Interviewer: The target is a Rieske domain-containing protein from Bacteroidota: MKRSTAISKIRIFVSFACTVLLMGCEGNYVSSIPNYPVFLDIDLRLAPYNTTLKNNNNSYVLFEEPRMGKELTDRIGYGGVIVYADFEGKYCAFDLACPHEALPSVKVKPNDLGQLVCDSCSSVYDISFGVGHPTKGPSKEGLKRYKTMLQGDLLRVTK

The starting design is an 89-residue minibinder: DIIIIMIYIVEYLLDILSDKREELEDKMAELIKQLLKVKKKGKEDSKEGRKIKKKLREVREEWRMVVKMMKILSKILKALKIIYAIINA

Structure prediction before any mutation:
């Protein structure tokens, strides 16, 4: 039976180097929600957004289908889009598909407490901080988040 | 041996941080509920509303720090388990 401190040191060094590489090379998150196109131009001066989103904290609008007159440009992702104004009036957007169920027909629903609830798996997702993280239930994955850009009163949502 | 002890310690720390994260998430939900009650009274921009928002900002920052620490420790734990599997192969 051979006992070599050099072999043990080499194994430990290789393991430490692999650990450092793993810590230095953060993996990209892969969402359970497919990357479907998202594009919504929202003029906050126009109804209904002037009373539902503009200057109305903890409010939201759901886009479950392309808007009338915008069918050629509206893209609503996988399960649809929720646009939320947080407690500071900052806008964020998420896909409506529950990431645990991962079906476009299984959508989360808002509960007026800054949360979205999946009726199928009972997962609760909190959007009040603009993150969409799971807080209760079986899901370990947060909601798919989309980019928002506000220019004047024009709010643009993209993936 | 020493790798097993390190794994135990990191798992213990993650359990403490998970409990703290849940506490902060419960406080967040309660503060949002309070803010929405104040909003229904038309007092969201009052002294009472601003106090609740200040508490929400404090909870948000603490929650972000706890979540960040948990992410770092989870990467360390994953690395420790890989090292243990290599040494004991």
């Amino acid at each position: 039976m051979k006992r070599s401190t050099a072999i043990s040191k080499i194994r430990i060094f290789v393991s430490f180097a692999c650990t450092v590489l793993l810590m230095g090379c953060e993996g990209n998150y892969v969402s359970s929600i497919p990357n479907y196109p998202v594009f919504l131009d929202i003029d906050l001066r126009l109804a209904p957004y002037n009373t539902t989103l503009k200057n109305n904290n903890n409010s939201y609008v759901l886009f479950e289908e392309p808007r009338m007159g915008k069918e050629l440009t509206d893209r609503i992702g996988y399960g649809g889009v929720i646009v939320y104004a947080d407690f500071e009036g900052k806008y964020c957007a998420f896909d409506l598909a529950c990431p645990h169920e991962a079906l476009p027909s299984v959508k989360v629903k808002p509960n007026d407490l800054g949360q979205l609830v999946c009726d199928s798996c009972s997962s609760v997702y909190d959007i009040s901080f603009g993150v969409g993280h799971p807080t209760k239930g079986p899901s370990k994955e947060g909601l798919k988040r989309y980019k928002t850009m506000l220019q004047g009163d024009l709010l643009r949502v993209t993936k | 041996d020493i790798i097993i002890i390190m794994i135990y310690i990191v798992e213990y720390l993650l359990d403490i941080l998970s409990d703290k994260r849940e506490e902060l998430e419960d406080k967040m939900a309660e503060l949002i509920k309070q803010l929405l009650k104040v909003k229904k009274k038309g007092k969201e921009d009052s002294k009472e509303g601003r106090k609740i928002k200040k508490k929400l900002r404090e909870v948000r920052e603490e929650w972000r720090m706890v979540v960040k620490m948990m992410k770092i420790l989870s990467k360390i734990l994953k690395a420790l388990k890989i090292i243990y599997a290599i040494i004991n192969a």

Where do the two meet?

Designer: The binder's two helices lie against a surface made largely of target loops. Binder I32 and L36, in the first helix, cover target L113, while binder L35, K53, L56 and R57 surround target F87. Target F129 meets binder M28, L56 and R60, and binder W63 rests against target V131 and H133. Among the polar contacts, binder R57 and R60 form salt bridges with target E88, and binder K39 hydrogen-bonds to target N56 and the backbone of N57. These structures and all effects on binding are a prediction model's presumably reasonable guesses, not measurements.

Interviewer: Each variant is compared with the best design so far, the reference. What does W63F do to the starting design?

Designer: It is strongly disfavored by the calculation. Tryptophan reaches from the second helix to target V131 and H133, but with phenylalanine the binder cannot be placed reliably. The larger indole ring may supply surface that a single ring cannot. The starting design remains the reference.

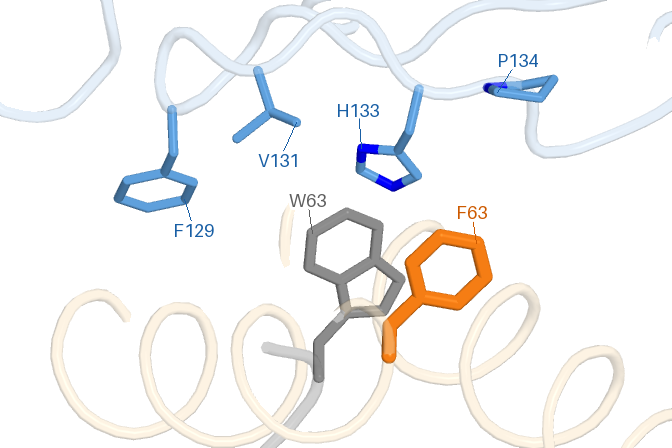
W63F beside target F129, V131 and H133, with the old side chain gray, the new one orange and target residues blue. Dashes in these pictures mark polar contacts in a single prediction; some don't hold up in repeat predictions, and the text doesn't count them.

Interviewer: What about I32M?

Designer: That swap is predicted to be helpful, and the variant becomes the reference. Methionine keeps isoleucine's contacts with target L113 and S128 and adds N58, perhaps because a longer, unbranched chain reaches farther. The binder also settles differently: its L36 trades target N58 for D112, and its V59 replaces L56 against target F129.

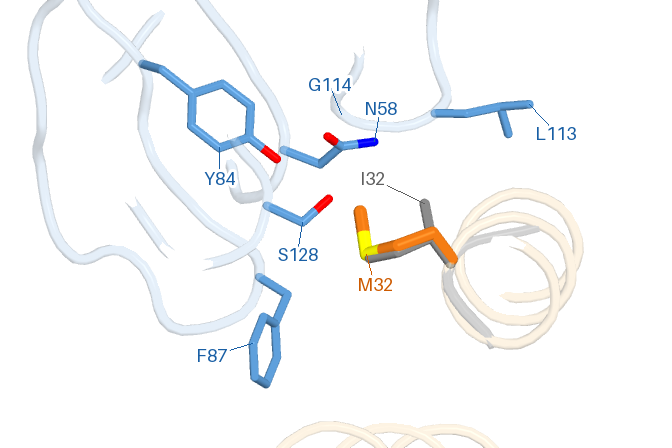
I32M near target N58, L113 and S128, with the old binder laid onto the new pose.

Interviewer: How does L36V/W63F/I72A fare?

Designer: The calculation disfavors it. Valine at 36 still meets target D112 and L113, and position 72 has no lasting contact either way. Phenylalanine at 63 keeps target F129 and H133 but loses V131. That fits a preference for tryptophan, although the three swaps cannot be separated here.

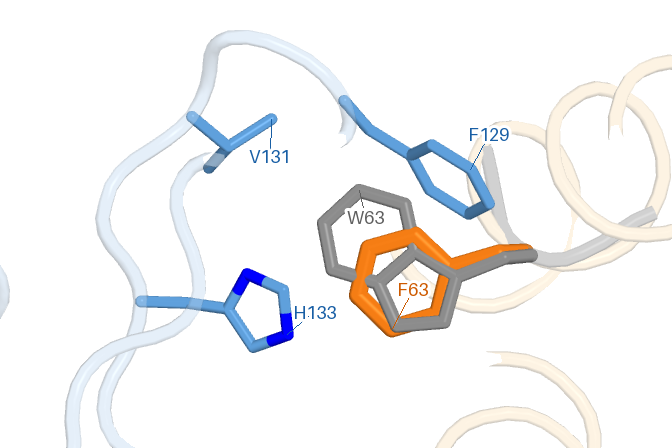
W63F with target F129, V131 and H133.

Interviewer: And E25M/L36V/K78R?

Designer: This variant is predicted to be harmful. Methionine at 25 still touches target T135 but lacks glutamate's charge, the shorter valine at 36 keeps L113 but loses D112, and position 78 stays off the interface. Binder K75, I83 and I86 gain contacts with target C25, F13 and F16, respectively, which apparently do not compensate.

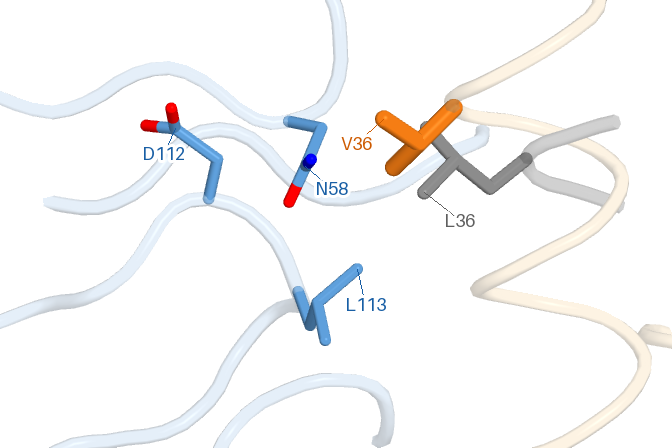
L36V beside target N58, D112 and L113.

Interviewer: What happens with E23T/L35W/L36K?

Designer: It is disfavored by the calculation. All three sit in the first helix, with position 23 clear of the target. Leucine at 35 only grazes target F87, and tryptophan, for all its bulk, merely brushes N57, N58 and F87. Lysine at 36 keeps target L113 but loses D112 despite their opposite charges. The binder moves as well, possibly to accommodate the new side chains.

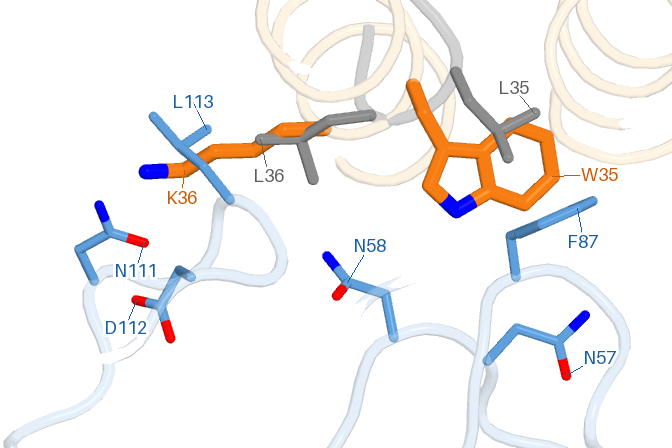
L36K and L35W among target N57, N58, F87, D112 and L113.

Interviewer: What is the prediction for M32L/L56V/L73F?

Designer: Very harmful. No dependable complex emerges, so there are no new contacts to inspect. In the reference, M32 spans target N58, L113 and S128, L56 lies against target F87, and L73 has no regular partner. Shortening an interface side chain on each helix may remove too much support at once.

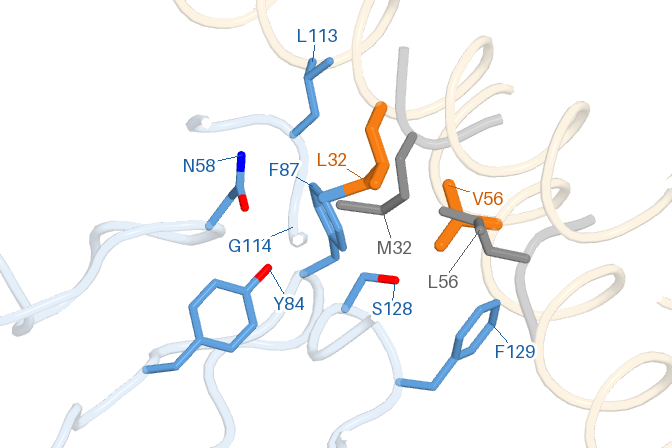
M32L and L56V with target N58, F87, L113, S128 and F129.

Interviewer: Does I2L change anything?

Designer: It is predicted to be harmless, with no real gain, so the reference stands. Position 2 is at the beginning of the first helix, where neither of these similar side chains engages the target consistently.

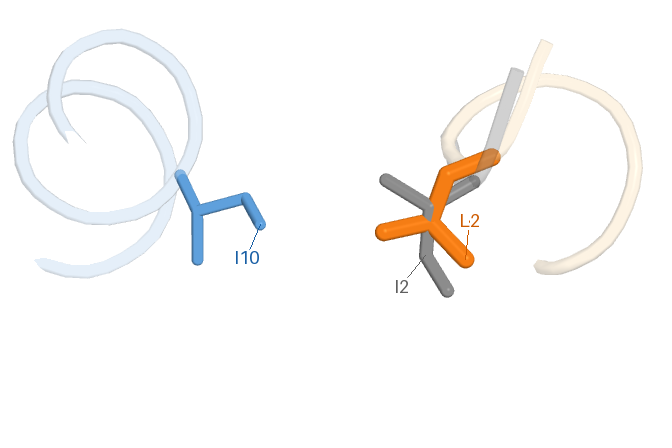
I2L and target I10, with the old binder superimposed on the new pose.

Interviewer: How about I9F/M28A/R64F?

Designer: The calculation favors it, and all three swaps pass into the new reference. Arginine at 64, in the second helix, only skims target F129, whereas phenylalanine sits against both F129 and V131. Alanine at 28 gives up target D126 but keeps F129, and position 9 stays outside the interface. Binder L35 closes onto target F87, and L56 takes over from V59 at target F129. An aromatic ring on this hydrophobic patch is a plausible cause, but no variant isolates it.

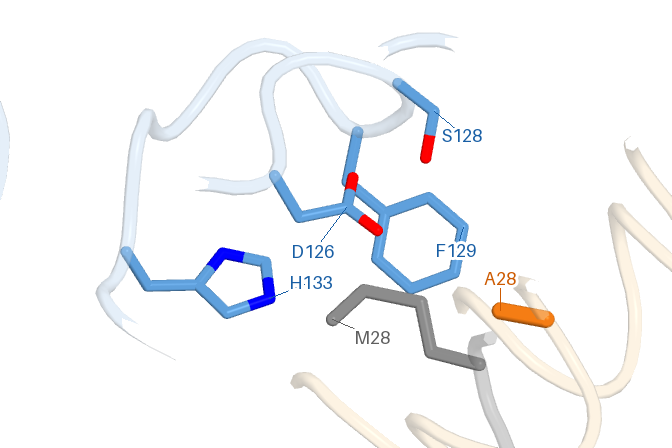
M28A near target D126, S128, F129 and H133.

Interviewer: Where does E25D/K33R/K39I land?

Designer: It is predicted to be neutral and is not carried forward. Aspartate at 25 stays against target T135 and now hydrogen-bonds to H133. Arginine at 33 meets target L113 as lysine does. Isoleucine at 39 loses the hydrogen bonds to target N56 and N57, leaving only a glancing contact with N57. A gain may offset a loss, or each change may matter little.

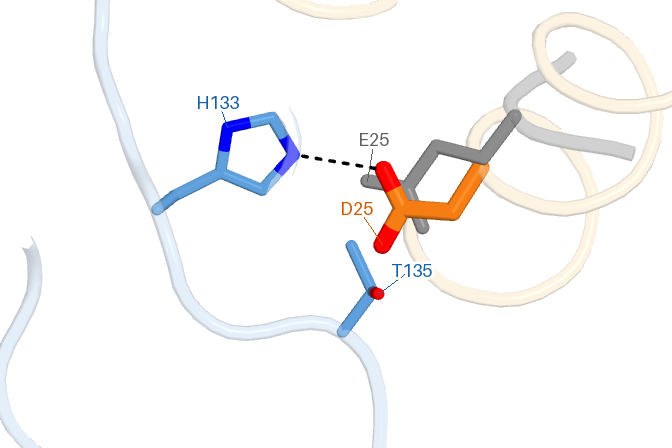
E25D beside target H133 and T135.

Interviewer: And A28T?

Designer: Harmless by the prediction, though no improvement, so alanine stays. Threonine keeps the contact with target F129, suggesting room for a slightly larger side chain. Binder L35 loses target F87 and binder L56 loses F129, without an evident net cost.

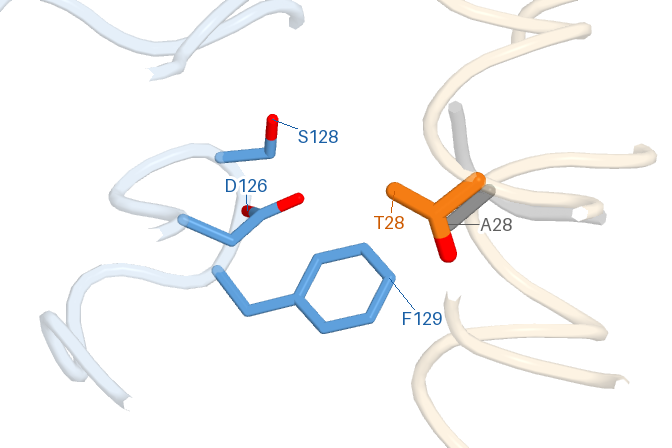
A28T with target D126, S128 and F129.

Interviewer: What comes of I86A?

Designer: The calculation is indifferent, and the reference is unchanged. Position 86 lies near the end of the second helix, and neither residue holds a persistent target contact there, so the larger hydrophobic side chain seems dispensable.

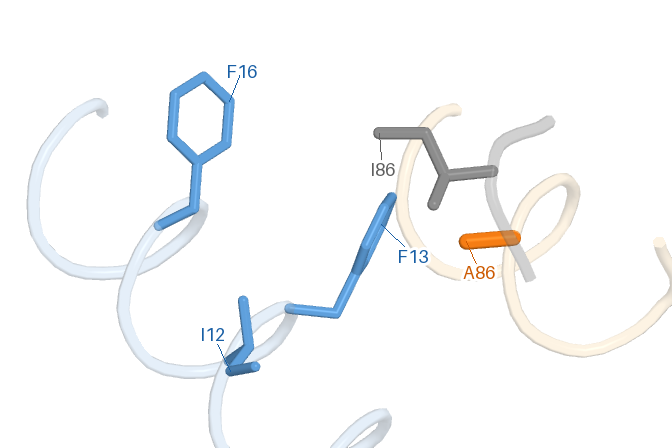
I86A and target I12, F13 and F16.

Interviewer: What does E25A do?

Designer: This swap is predicted to be harmful. Glutamate lies along target H133 and T135, while alanine reaches only T135. Other contacts rearrange: binder E22 gains target K136 and M32 trades S128 for F87, while binder L35 and L36 lose F87 and D112. Since aspartate is tolerated in a combined variant, an acidic group that reaches H133 may be what counts.

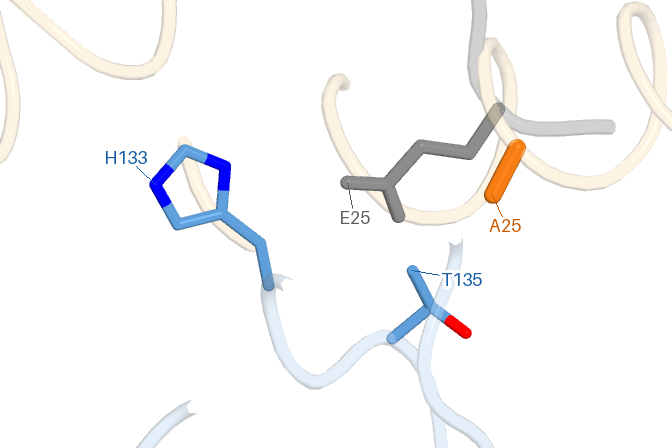
E25A next to target H133 and T135.

Interviewer: How does L35V/R60G/A79G compare?

Designer: It is disfavored by the calculation. R60 does two jobs, lying against target F87 and F129 while pairing its charge with E88, and glycine retains only a faint touch on F129. Valine at 35 loosens the contact with target F87, and position 79 loses its slight contact with V20. Glycines also tend to destabilize helices, so losing arginine is a likely cause but need not be the only one.

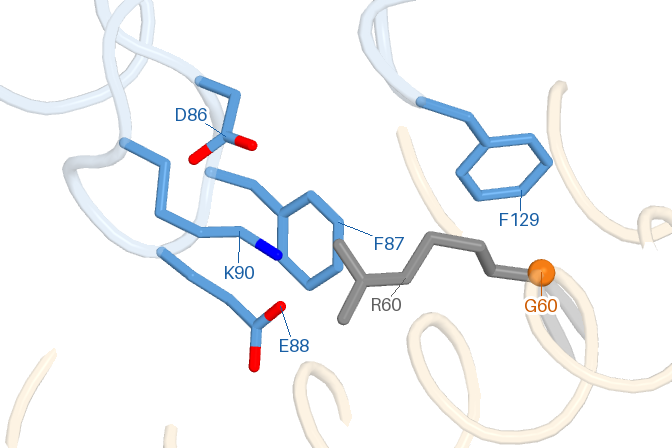
R60G among target F87, E88 and F129.

Interviewer: What about E25Y/L56G/I83F?

Designer: The calculation disfavors it heavily. Tyrosine at 25 keeps target T135 but exchanges H133 for D126 and F129. Leucine at 56 bridges target F87 and F129, whereas glycine hardly reaches F87. Phenylalanine at 83 loses isoleucine's contacts with F16 and A17 in a target helix. Some contacts appear, including a salt bridge from binder R60 to target D86, but the lost hydrophobic packing probably outweighs them.

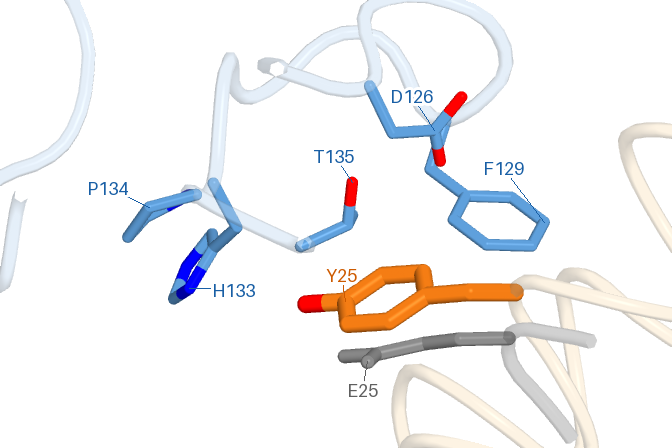
E25Y with target D126, F129, H133 and T135.

Interviewer: And A28Y?

Designer: Tyrosine there is predicted to be harmful. It keeps target F129 and even adds a hydrogen bond to S128. However, binder M32 loses target N58 and S128, and binder E25 loses H133. The ring seems to crowd its neighbors on the first helix, costing more than its own contacts return.

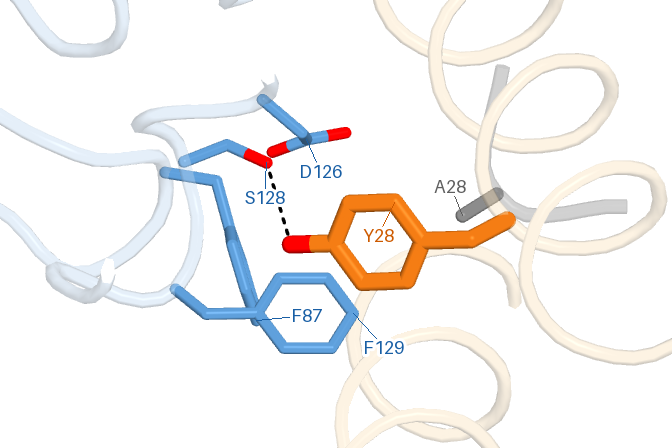
A28Y near target F87, D126, S128 and F129.

Interviewer: How does M32T/A79L/I86Y turn out?

Designer: The calculation disfavors this variant. Threonine at 32 retains target L113 but loses N58 and S128, and binder L36 moves from target D112 to N58. Leucine at 79 meets target A17 in place of alanine's light touch on V20, and position 86 remains unengaged. The result fits a need for length at 32, without isolating it.

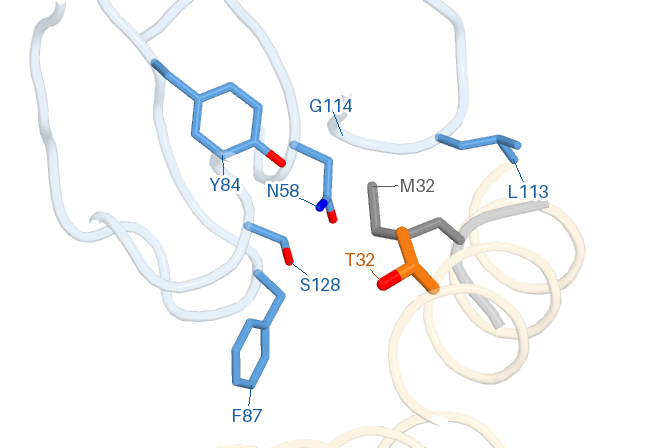
M32T beside target N58, L113 and S128.

Interviewer: What is the effect of I82L?

Designer: It is predicted to be harmless but offers no advantage, so it is not kept. Although neighboring I83 contacts the target, neither isomer at 82 does so consistently, which may be why the branching makes little difference.

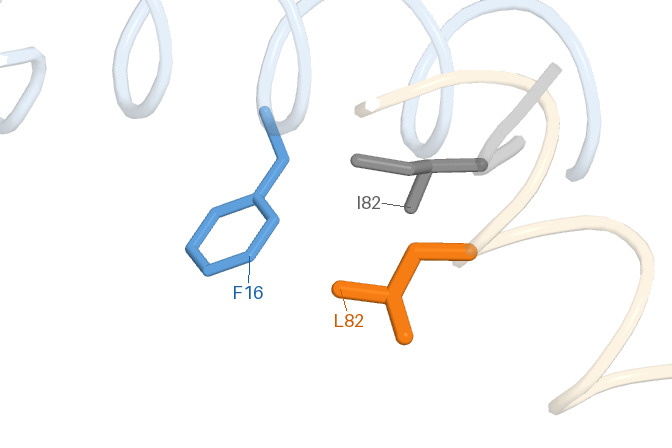
I82L and target F16.

Interviewer: And A28L/M32S/K53L?

Designer: That combination is predicted to be severely harmful. In the reference, A28 touches target F129, M32 reaches N58, L113 and S128, and K53 lies against F87. The variant has no trustworthy placement, so new contacts cannot explain it. Extra bulk at 28 and lost reach at 32 are both suspects, and the swap at 53 may contribute.

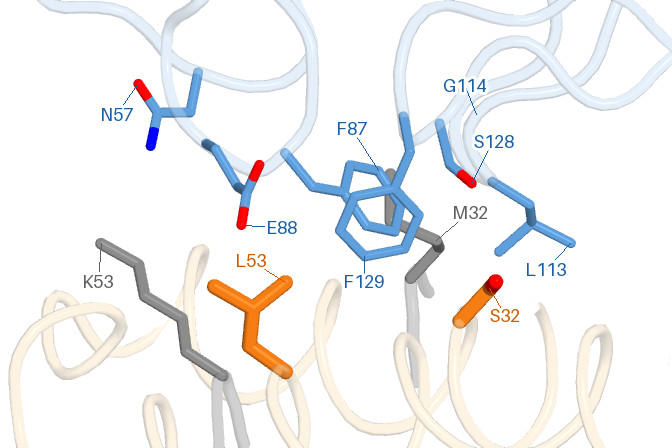
M32S and K53L with target F87, E88, L113 and S128.

Interviewer: Which design comes out best overall?

Designer: The one carrying I9F/M28A/I32M/R64F, which the calculation strongly favors over the start and models with a confident interface: DIIIIMIYFVEYLLDILSDKREELEDKAAELMKQLLKVKKKGKEDSKEGRKIKKKLREVREEWFMVVKMMKILSKILKALKIIYAIINA

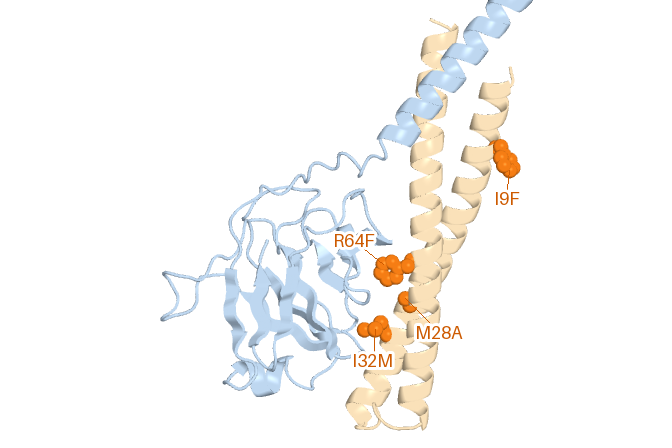
The whole final complex, with the target pale blue, the binder pale orange and side chains that differ from the start as orange spheres.

Interviewer: So what does this target want from a binder?

Designer: The predictions favor hydrophobic cover over target F87, L113, F129 and V131. On the binder, single swaps support a long, flexible methionine at 32, tryptophan at 63, and a small residue such as alanine or threonine at 28. Combined variants suggest, less firmly, phenylalanine at 64, leucines at 35, 36 and 56, and isoleucine at 83 against the target helix.

Around that core, they favor an acidic residue at binder position 25 near target H133 and T135, and probably arginine at 60, which joins binder R57 in pairing with target E88. Binder positions 2, 82 and 86 tolerate the swaps tried. The changes to avoid, by these predictions, are a shorter side chain at 32, a smaller ring at 63, a bulky ring at 28, alanine at 25, and probably glycine at 56 or 60.